Replacements in a minibinder against a Heyndrickxia aldolase

The target is a DeoC/LacD aldolase family protein from Heyndrickxia.

Target sequence: MSSLPVPFALRCRRIRIGEKSNDPASIAAGARIGTEQGADIIKMRLTRKPEDIQVIQSAKKPVIALGGPKADDMLEYFMFIQHCIEVGAKGVAIGRNIVQNEDPADFVAGLNKIIHLNGTAEEAYQVYINHSLT

Starting binder sequence: EGYLFDLSEFSDKELREIIKEIAKYGIDAIEFILIILGGKTYLLVFSEEIVKIVKEILKKVKENN

The two are predicted to dock like this:
């Protein structure tokens, strides 16, 4: 029996205003402008700085953090994902880091450790390197 | 408009096959949106072509179990 998809009608919009800035306050202003234009969920880049919480607070709508370019250091990448969840993002939008990964299932298992199991980036990395051994 | 697949229902084999088949289509900007809804992670798909690919892979893998 195959998994059936569930319809998703919410408007999910990538906000590009401020996305090239390294200043969370500038990104937060962009997030607020985007949500005032009618998005239900926004996708937005974060900067890894603790002030990223300003982006989440300014959005007034759920924020999905953009996963960014393919990373070379997967522990560093899991640290970024942990940061995103800690500042209040409601999910992550990841393309290249899954599609270009040699072990996508292992990578997703690591992500789930952080997202659903309250794990640290280091714990996620251990799941990632050990997942296929189980 | 789009479609959500519950990732917890994918085996490791199913996920690997989905990625391999999608990569053959050359879709570089495919986003696996991992959304926290009710304690679950979902793959959000906006393309009917990708929905069909995912369904075919899940059917094939389950038929081989």
């Amino acid at each position: 029996m195959s998994s059936l998809p569930v319809p998703f009608a919410l408007r999910c919009r990538r906000i590009r205003i401020g996305e090239k800035s390294n200043d969370p306050a500038s990104i937060a202003a962009g997030a607020r402008i985007g949500t005032e234009q009618g998005a239900d969920i926004i996708k937005m880049r974060l900067t890894r700085k603790p002030e990223d919480i300003q982006v989440i607070q300014s959005a007034k709508k759920p924020v999905i953090a953009l996963g960014g370019p393919k990373a070379d250091d997967m522990l560093e990448y899991f640290m970024f994902i942990q940061h995103c969840i800690e500042v209040g993002a409601k999910g992550v939008a990841i393309g290249r880091n899954i599609v270009q990964n040699e072990d996508p299932a292992d990578f997703v298992a690591g992500l789930n450790k952080i997202i659903h199991l309250n794990g640290t980036a280091e714990e996620a990395y251990q799941v990632y390197i050990n997942h296929s051994l189980t | 408009e789009g479609y959500l697949f519950d990732l917890s229902e994918f085996s490791d084999k199913e996920l690997r096959e989905i990625i391999k088949e999608i990569a053959k289509y050359g879709i570089d900007a495919i986003e696996f949106i991992l959304i926290i809804l009710g304690g679950k992670t979902y793959l959000l798909v906006f393309s009917e072509e990708i929905v069909k690919i995912v369904k075919e892979i899940l059917k094939k893998v389950k038929e081989n179990n």

All structures and binding effects described here are computed predictions, not measurements.

Trial 1. The binder bearing E9S, L34A and L44I is predicted to perform like the starting design, which remains the best design so far. On the binder's second strand, L34 makes a backbone hydrogen bond to target V92 and packs against target V92, L111 and I115; the small A34 only grazes V92. I44, on the third strand, loses leucine's contact with target F8, while loop position 9 stays marginal. The pose shifts, and the contacts do not explain why these losses cost so little.

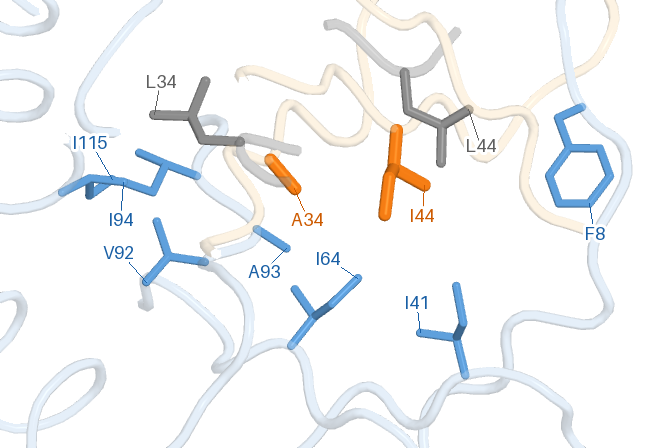
L34A and L44I near target F8, V92 and I115, with old side chains gray, new ones orange and target residues blue. Each close-up shows one of several predicted models, with close polar atoms joined by dashes; the description keeps to bonds found in a majority of the models.

Trial 2. With I36R, predicted affinity is about level, and the replacement is not kept. Binder I36, on the second strand, rests against target K90, I115 and H116. In a shifted pose, arginine packs on target I85 and hydrogen-bonds to N118 and the backbones of K90 and I114. These polar contacts may offset the lost packing.

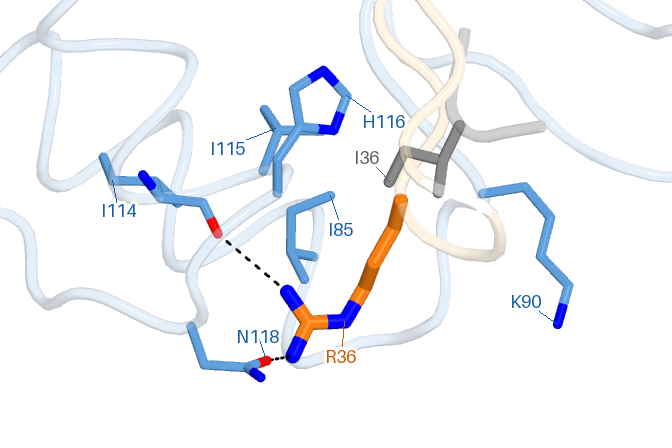
I36R with target I85, K90, I114, I115, H116 and N118.

Trial 3. The binder is altered by K62M, and its predicted grip on the target stays much as it was. In the binder's second helix, lysine brushes target S2 and S3, whereas methionine lies against target M1. Elsewhere, the binder's first helix trades contacts: R16 and I19 gain packing on target A105, D12 and L15 lose it, and R16 loses its salt bridge to target D103. K62 stays.

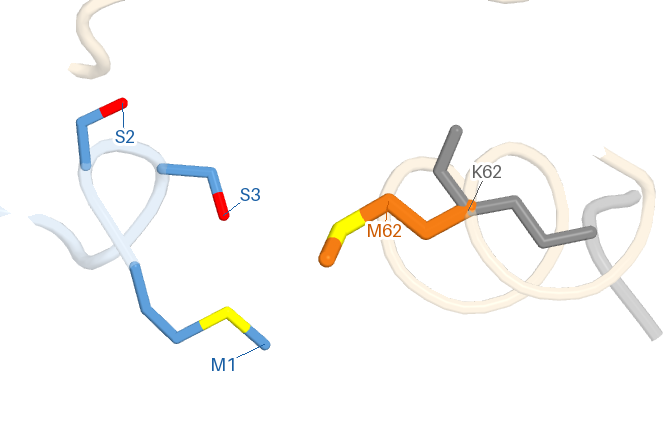
K62M beside target M1, S2 and S3.

Trial 4. Next come E9L, F32L and I36E, under which predicted binding holds steady. Binder L9 picks up target S2. The smaller L32 keeps the loop's backbone hydrogen bond to target I94 and its packing on I98, but no longer reaches V99. E36 exchanges side-chain packing for a backbone bond to target K90. Gains and losses may cancel, and none of the three is carried forward.

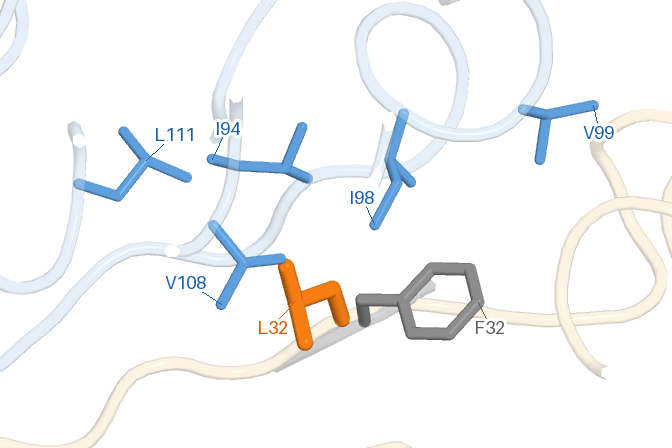
F32L with target I94, I98 and V99.

Trial 5. The binder bearing K40F is predicted to underperform the best design so far and is dropped. K40, on the binder's third strand, only skims target H116. The variant cannot be placed on the target with confidence, so there are no new contacts to read. A rigid, hydrophobic ring may suit this edge less well than a flexible, charged chain.

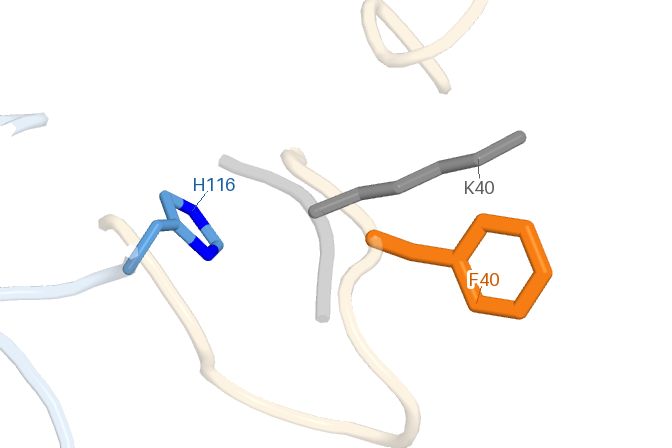
K40F beside target H116.

Trial 6. For F5W, E9D and F32Y together, predicted affinity is flat, so none is kept. On the binder's first strand, the larger W5 covers target P7 as well as P5, and the strand's backbone bonds move along the target as the pose shifts. D9 makes no lasting contact. Y32 loses the backbone bond to target I94 and the packing on I98 and V99, perhaps because its hydroxyl suits that nonpolar patch poorly.

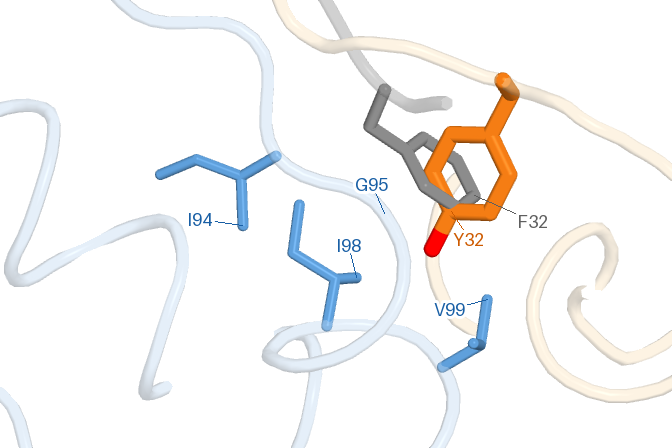
F32Y with target I94, G95, I98 and V99.

Trial 7. The binder is altered by L7I, which leaves its modelled grip about the same. Binder L7 sits in a loop, just within reach of target V108, and isoleucine makes no consistent contact. The first strand loses backbone bonds to target V6 and F8, while binder R16 and I36 gain packing on target A105 and I85, respectively. L7 is retained.

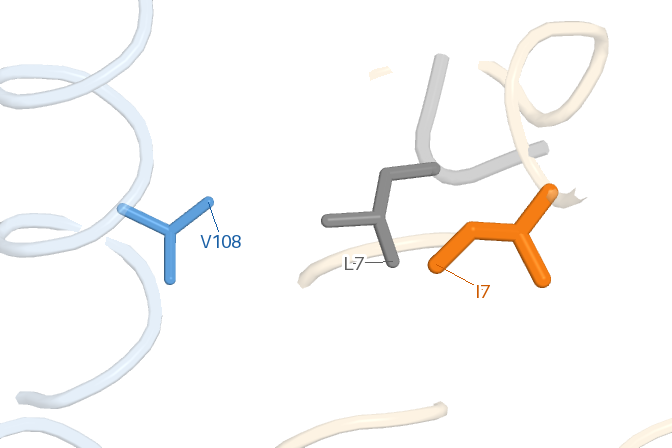
L7I near target V108.

Trial 8. With the replacement L44N, predicted binding improves greatly, and this becomes the best design so far. On the binder's third strand, leucine packs against target F8; in the shifted pose, asparagine only brushes target K43. A small polar side chain may sit more comfortably near that lysine. The first helix also rearranges around target A105, but much the same happens in trial 3 without benefit, so the contacts do not account for the size of the gain.

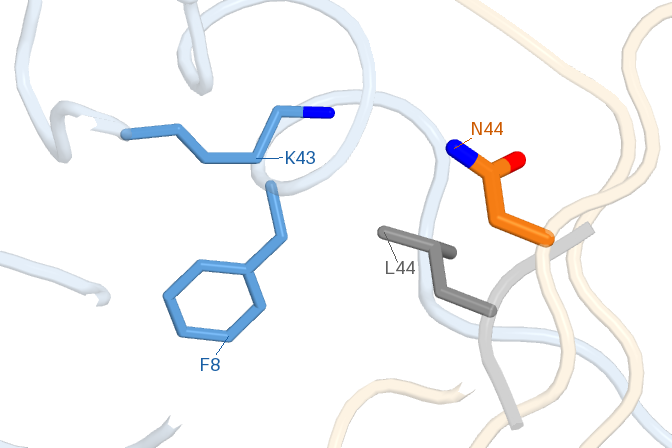
L44N with target F8 and K43.

Trial 9. The binder bearing E31K is predicted to fall far below the best design so far. Binder E31, in the loop before the second strand, forms a salt bridge with target K43. Lysine would remove that attraction and bring two positive charges together, a likely reason why no reliable pose emerges. E31 is kept.

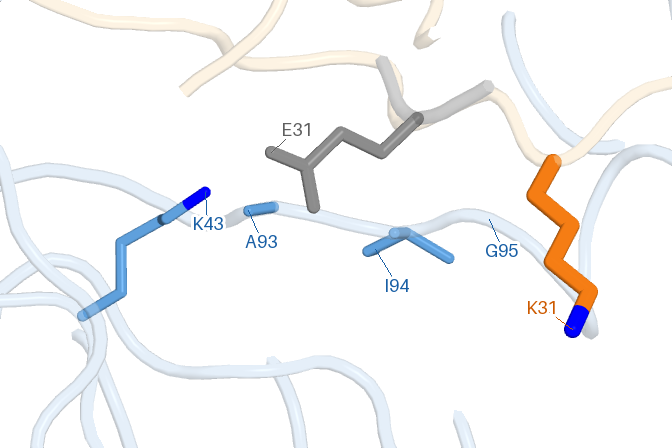
E31K, overlaid on the earlier design's pose, with target K43, A93, I94 and G95.

Trial 10. With L4H, predicted affinity is essentially unchanged, and the leucine stays. In the current pose, L4 on the binder's first strand has only a glancing contact with the target's own L4. Histidine rests against target A9 instead. Swapping one peripheral contact for another appears to matter little.

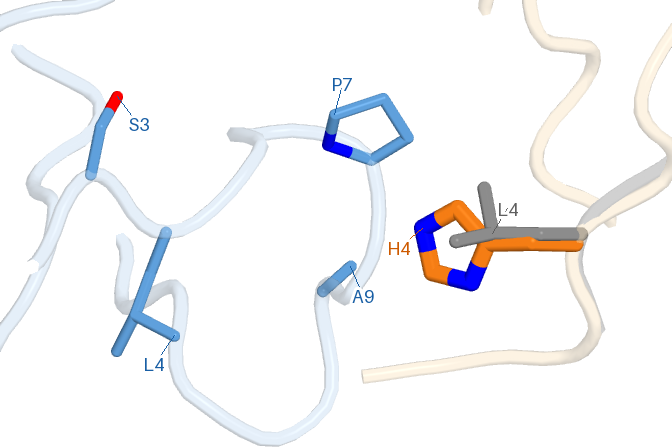
L4H with target S3, L4, P7 and A9.

Trial 11. The binder is altered by G38P. Its predicted grip tightens, making this the best design so far. Glycine, in the loop after the second strand, has no stable contact, whereas proline packs on target I115. The strand also slides by two residues: binder L34 takes over from F32 the backbone bond to target I94 and now packs on I98 and V108. Proline's ring restricts the backbone and offers a nonpolar surface, which may favor this new register, or strand alignment. The gain comes despite losing the salt bridge from binder E31 to target K43.

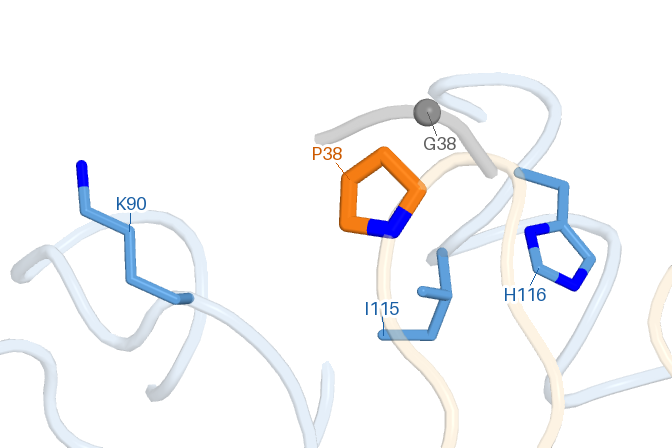
G38P, with the old binder overlaid on the new pose, beside target K90, I115 and H116.

Trial 12. Under K20F, L34N and N44L, predicted binding worsens sharply, with no trustworthy pose, and all three are discarded. Beforehand, K20 in the binder's first helix lies against target A105, L34 against I98 and V108, and N44, in this register, against F8. Asparagine at 34 would put a polar amide on a hydrophobic patch, and N44L undoes the replacement from trial 8. Either could hurt, as could K20F, but their effects cannot be separated.

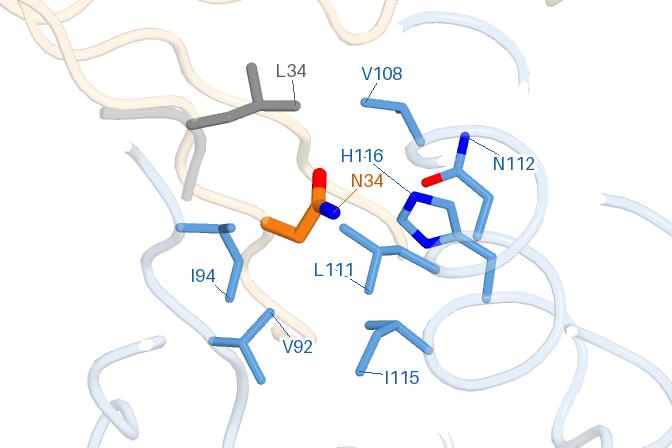
L34N, overlaid on the earlier design's pose, with target V92, I94, V108, L111 and I115.

Trial 13. The binder bearing L4Y, I36V and P38E is predicted to do worse than the best design so far and is set aside. Binder Y4 contacts target F8 and A9 but lacks leucine's backbone bond to V6. I36 bonds to the backbone of target V92 and packs on L111, I115 and H116, whereas V36 moves to I85 and K90. E38 loses proline's contact with target I115. The strand returns to its earlier register, which may underlie the decline.

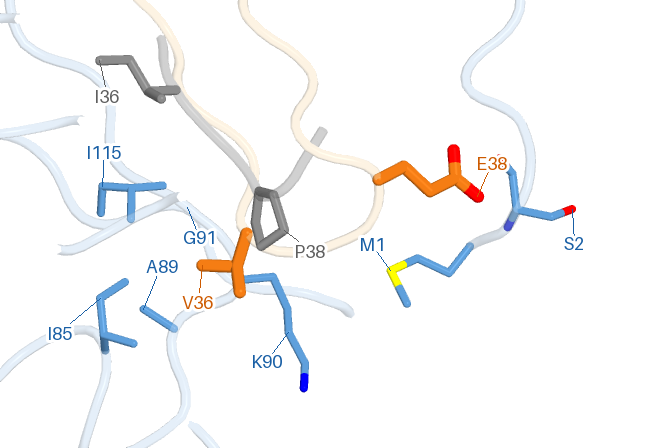
I36V and P38E, with the old binder overlaid on the new pose, near target I85, K90 and I115.

Trial 14. For F32W, P38F and K55Q, predicted affinity is far lower, and none is kept. Each alters an existing contact: binder F32 with target I98 and V99, P38 with target I115, and K55, in the second helix, with target L4 and P5. The variant's placement is too uncertain to interpret. The larger rings may crowd the interface, or the loop may need proline's rigidity, but no single replacement can be blamed.

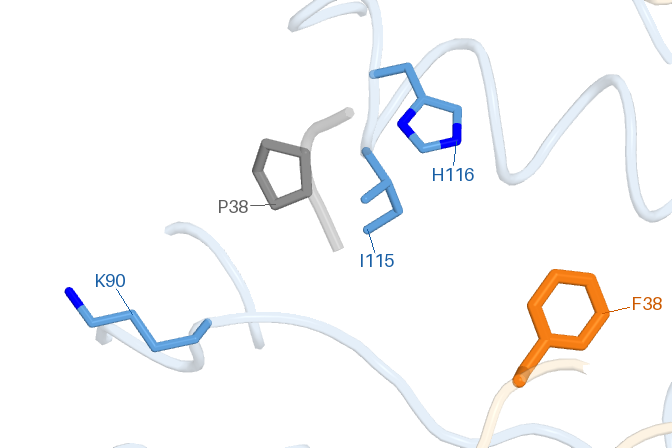
P38F, overlaid on the earlier design's pose, with target K90, I115 and H116.

Trial 15. The binder is altered by D12E, I36L and L37I. Its modelled grip strengthens, and all three enter the best design so far. Binder L36 keeps the backbone bond to target V92 and the packing on L111 and I115, trading contact with H116 for packing on V92. I37 keeps target I64 but gives up K90 and a hydrogen bond to H116. Position 12, in the first helix, has no lasting contact either way. Leucine may fit the hydrophobic patch better, though the credit belongs to the set.

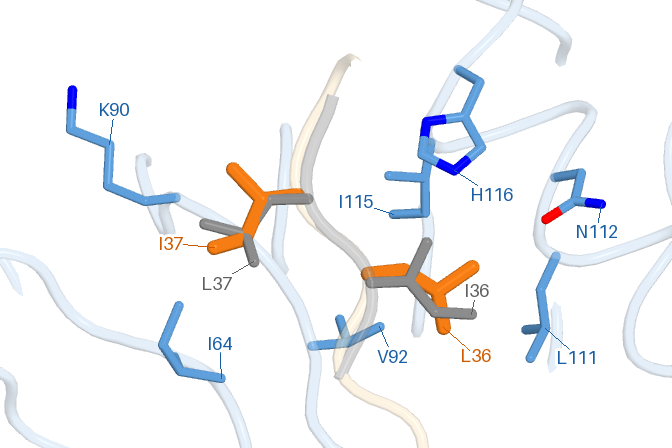
I36L and L37I with target I64, K90, V92, L111, I115 and H116.

Trial 16. With the replacement L15Y, predicted binding weakens, so L15 stays. In the binder's first helix, leucine lightly touches target V108 and N112, while tyrosine packs against V108. However, the second strand slips to its earlier register, and binder L4 and F5 lose contacts with target residues 4 to 6. The bulkier ring may gain its local contact by displacing the rest of the binder.

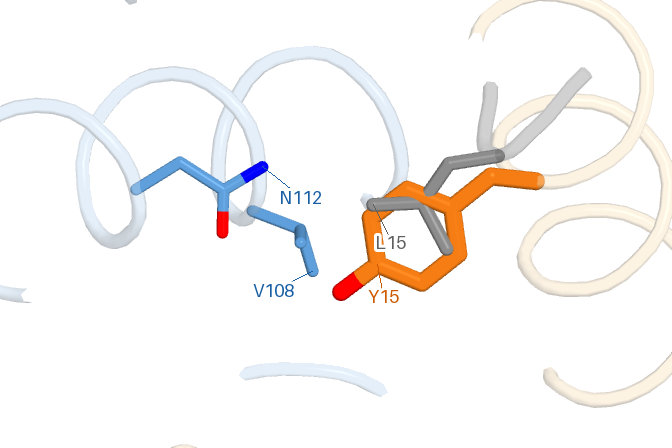
L15Y with target V108 and N112.

Trial 17. The binder bearing E9K, L34Q and L36V is predicted to perform far worse than the best design so far and is dropped. Binder position 9 has no persistent contact before or after. Q34 leaves target I98 and V108, hydrogen-bonding to N112 and packing on I115, while V36 leaves V92, L111 and I115 for I85 and K90. The earlier register returns, suggesting that a polar side chain and a shorter one cannot together replace the two leucines.

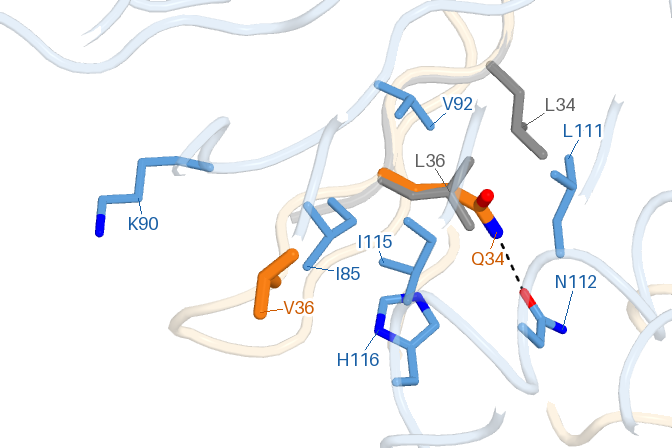
L34Q and L36V, with the old binder overlaid on the new pose, near target I85, K90, V92, N112 and I115.

Trial 18. With P38E, predicted affinity drops steeply, and proline is retained. Glutamate loses the packing on target I115 and finds no regular partner. The second strand slides back, and binder F5 loses target L4 and P5. Binder E31 regains its salt bridge to target K43, but that does not compensate. This isolates a replacement from trial 13 and supports the inference that proline holds the favored register.

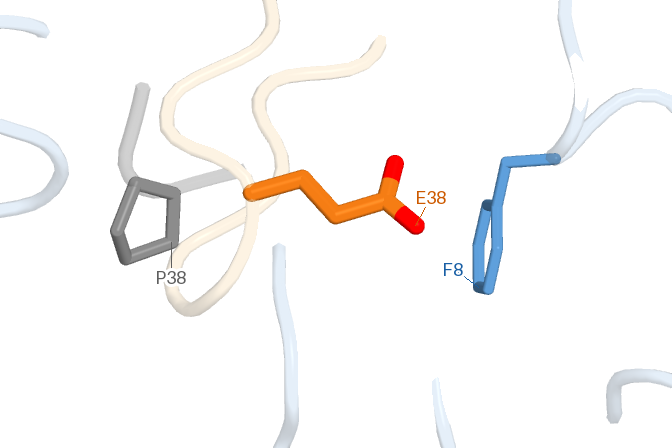
P38E, with the old binder overlaid on the new pose and target F8 drawn.

The best design overall is that of trial 15, carrying D12E, I36L, L37I, G38P and L44N. It has a confidently modelled interface and is predicted to bind far better than the starting design.

Final binder sequence: EGYLFDLSEFSEKELREIIKEIAKYGIDAIEFILILIPGKTYLNVFSEEIVKIVKEILKKVKENN

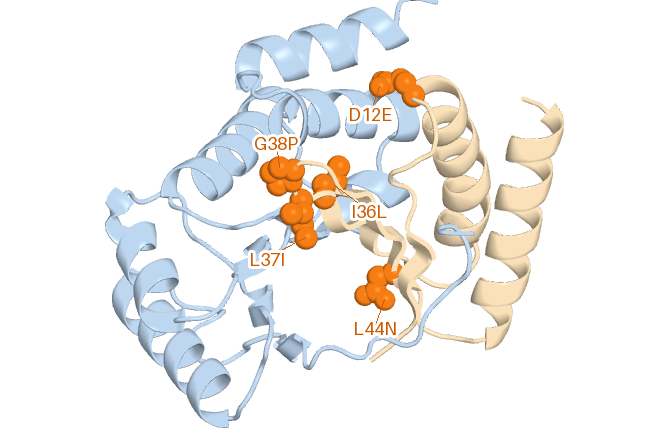
The whole final complex, with the target pale blue, the binder pale orange and side chains that differ from the start as orange spheres.

The predictions favor a binder strand that pairs with the target backbone, position 34 with target I94 and position 36 with V92, and lays hydrophobic side chains on either side. Binder F32 covers target I98 and V99, L34 covers I98 and V108, and L36 covers V92, L111 and I115. Binder I33 and I35 meet target A93, and I37 meets I64. Proline at 38, against target I115, and asparagine at 44 are each favored as single replacements, though the reason for the latter is unclear.

Around this core, the binder's first helix uses R16, I19, K20 and A23 to cover target P104, A105 and V108, with R16 also forming a salt bridge to D106. Binder G39 and T41 hydrogen-bond to target H116, while the nonpolar L4, F5, V51 and L58, along with K55, hold the target's N-terminal stretch.

The predictions disfavor glutamate at binder position 38, tyrosine at 15 and, as tested in the earlier register, phenylalanine at 40 and lysine at 31. Polar residues at 34 and valine at 36 are also suspect, although they appear only in combinations. Above all, the models favor preserving the strand register that comes with P38 over gaining any one local contact.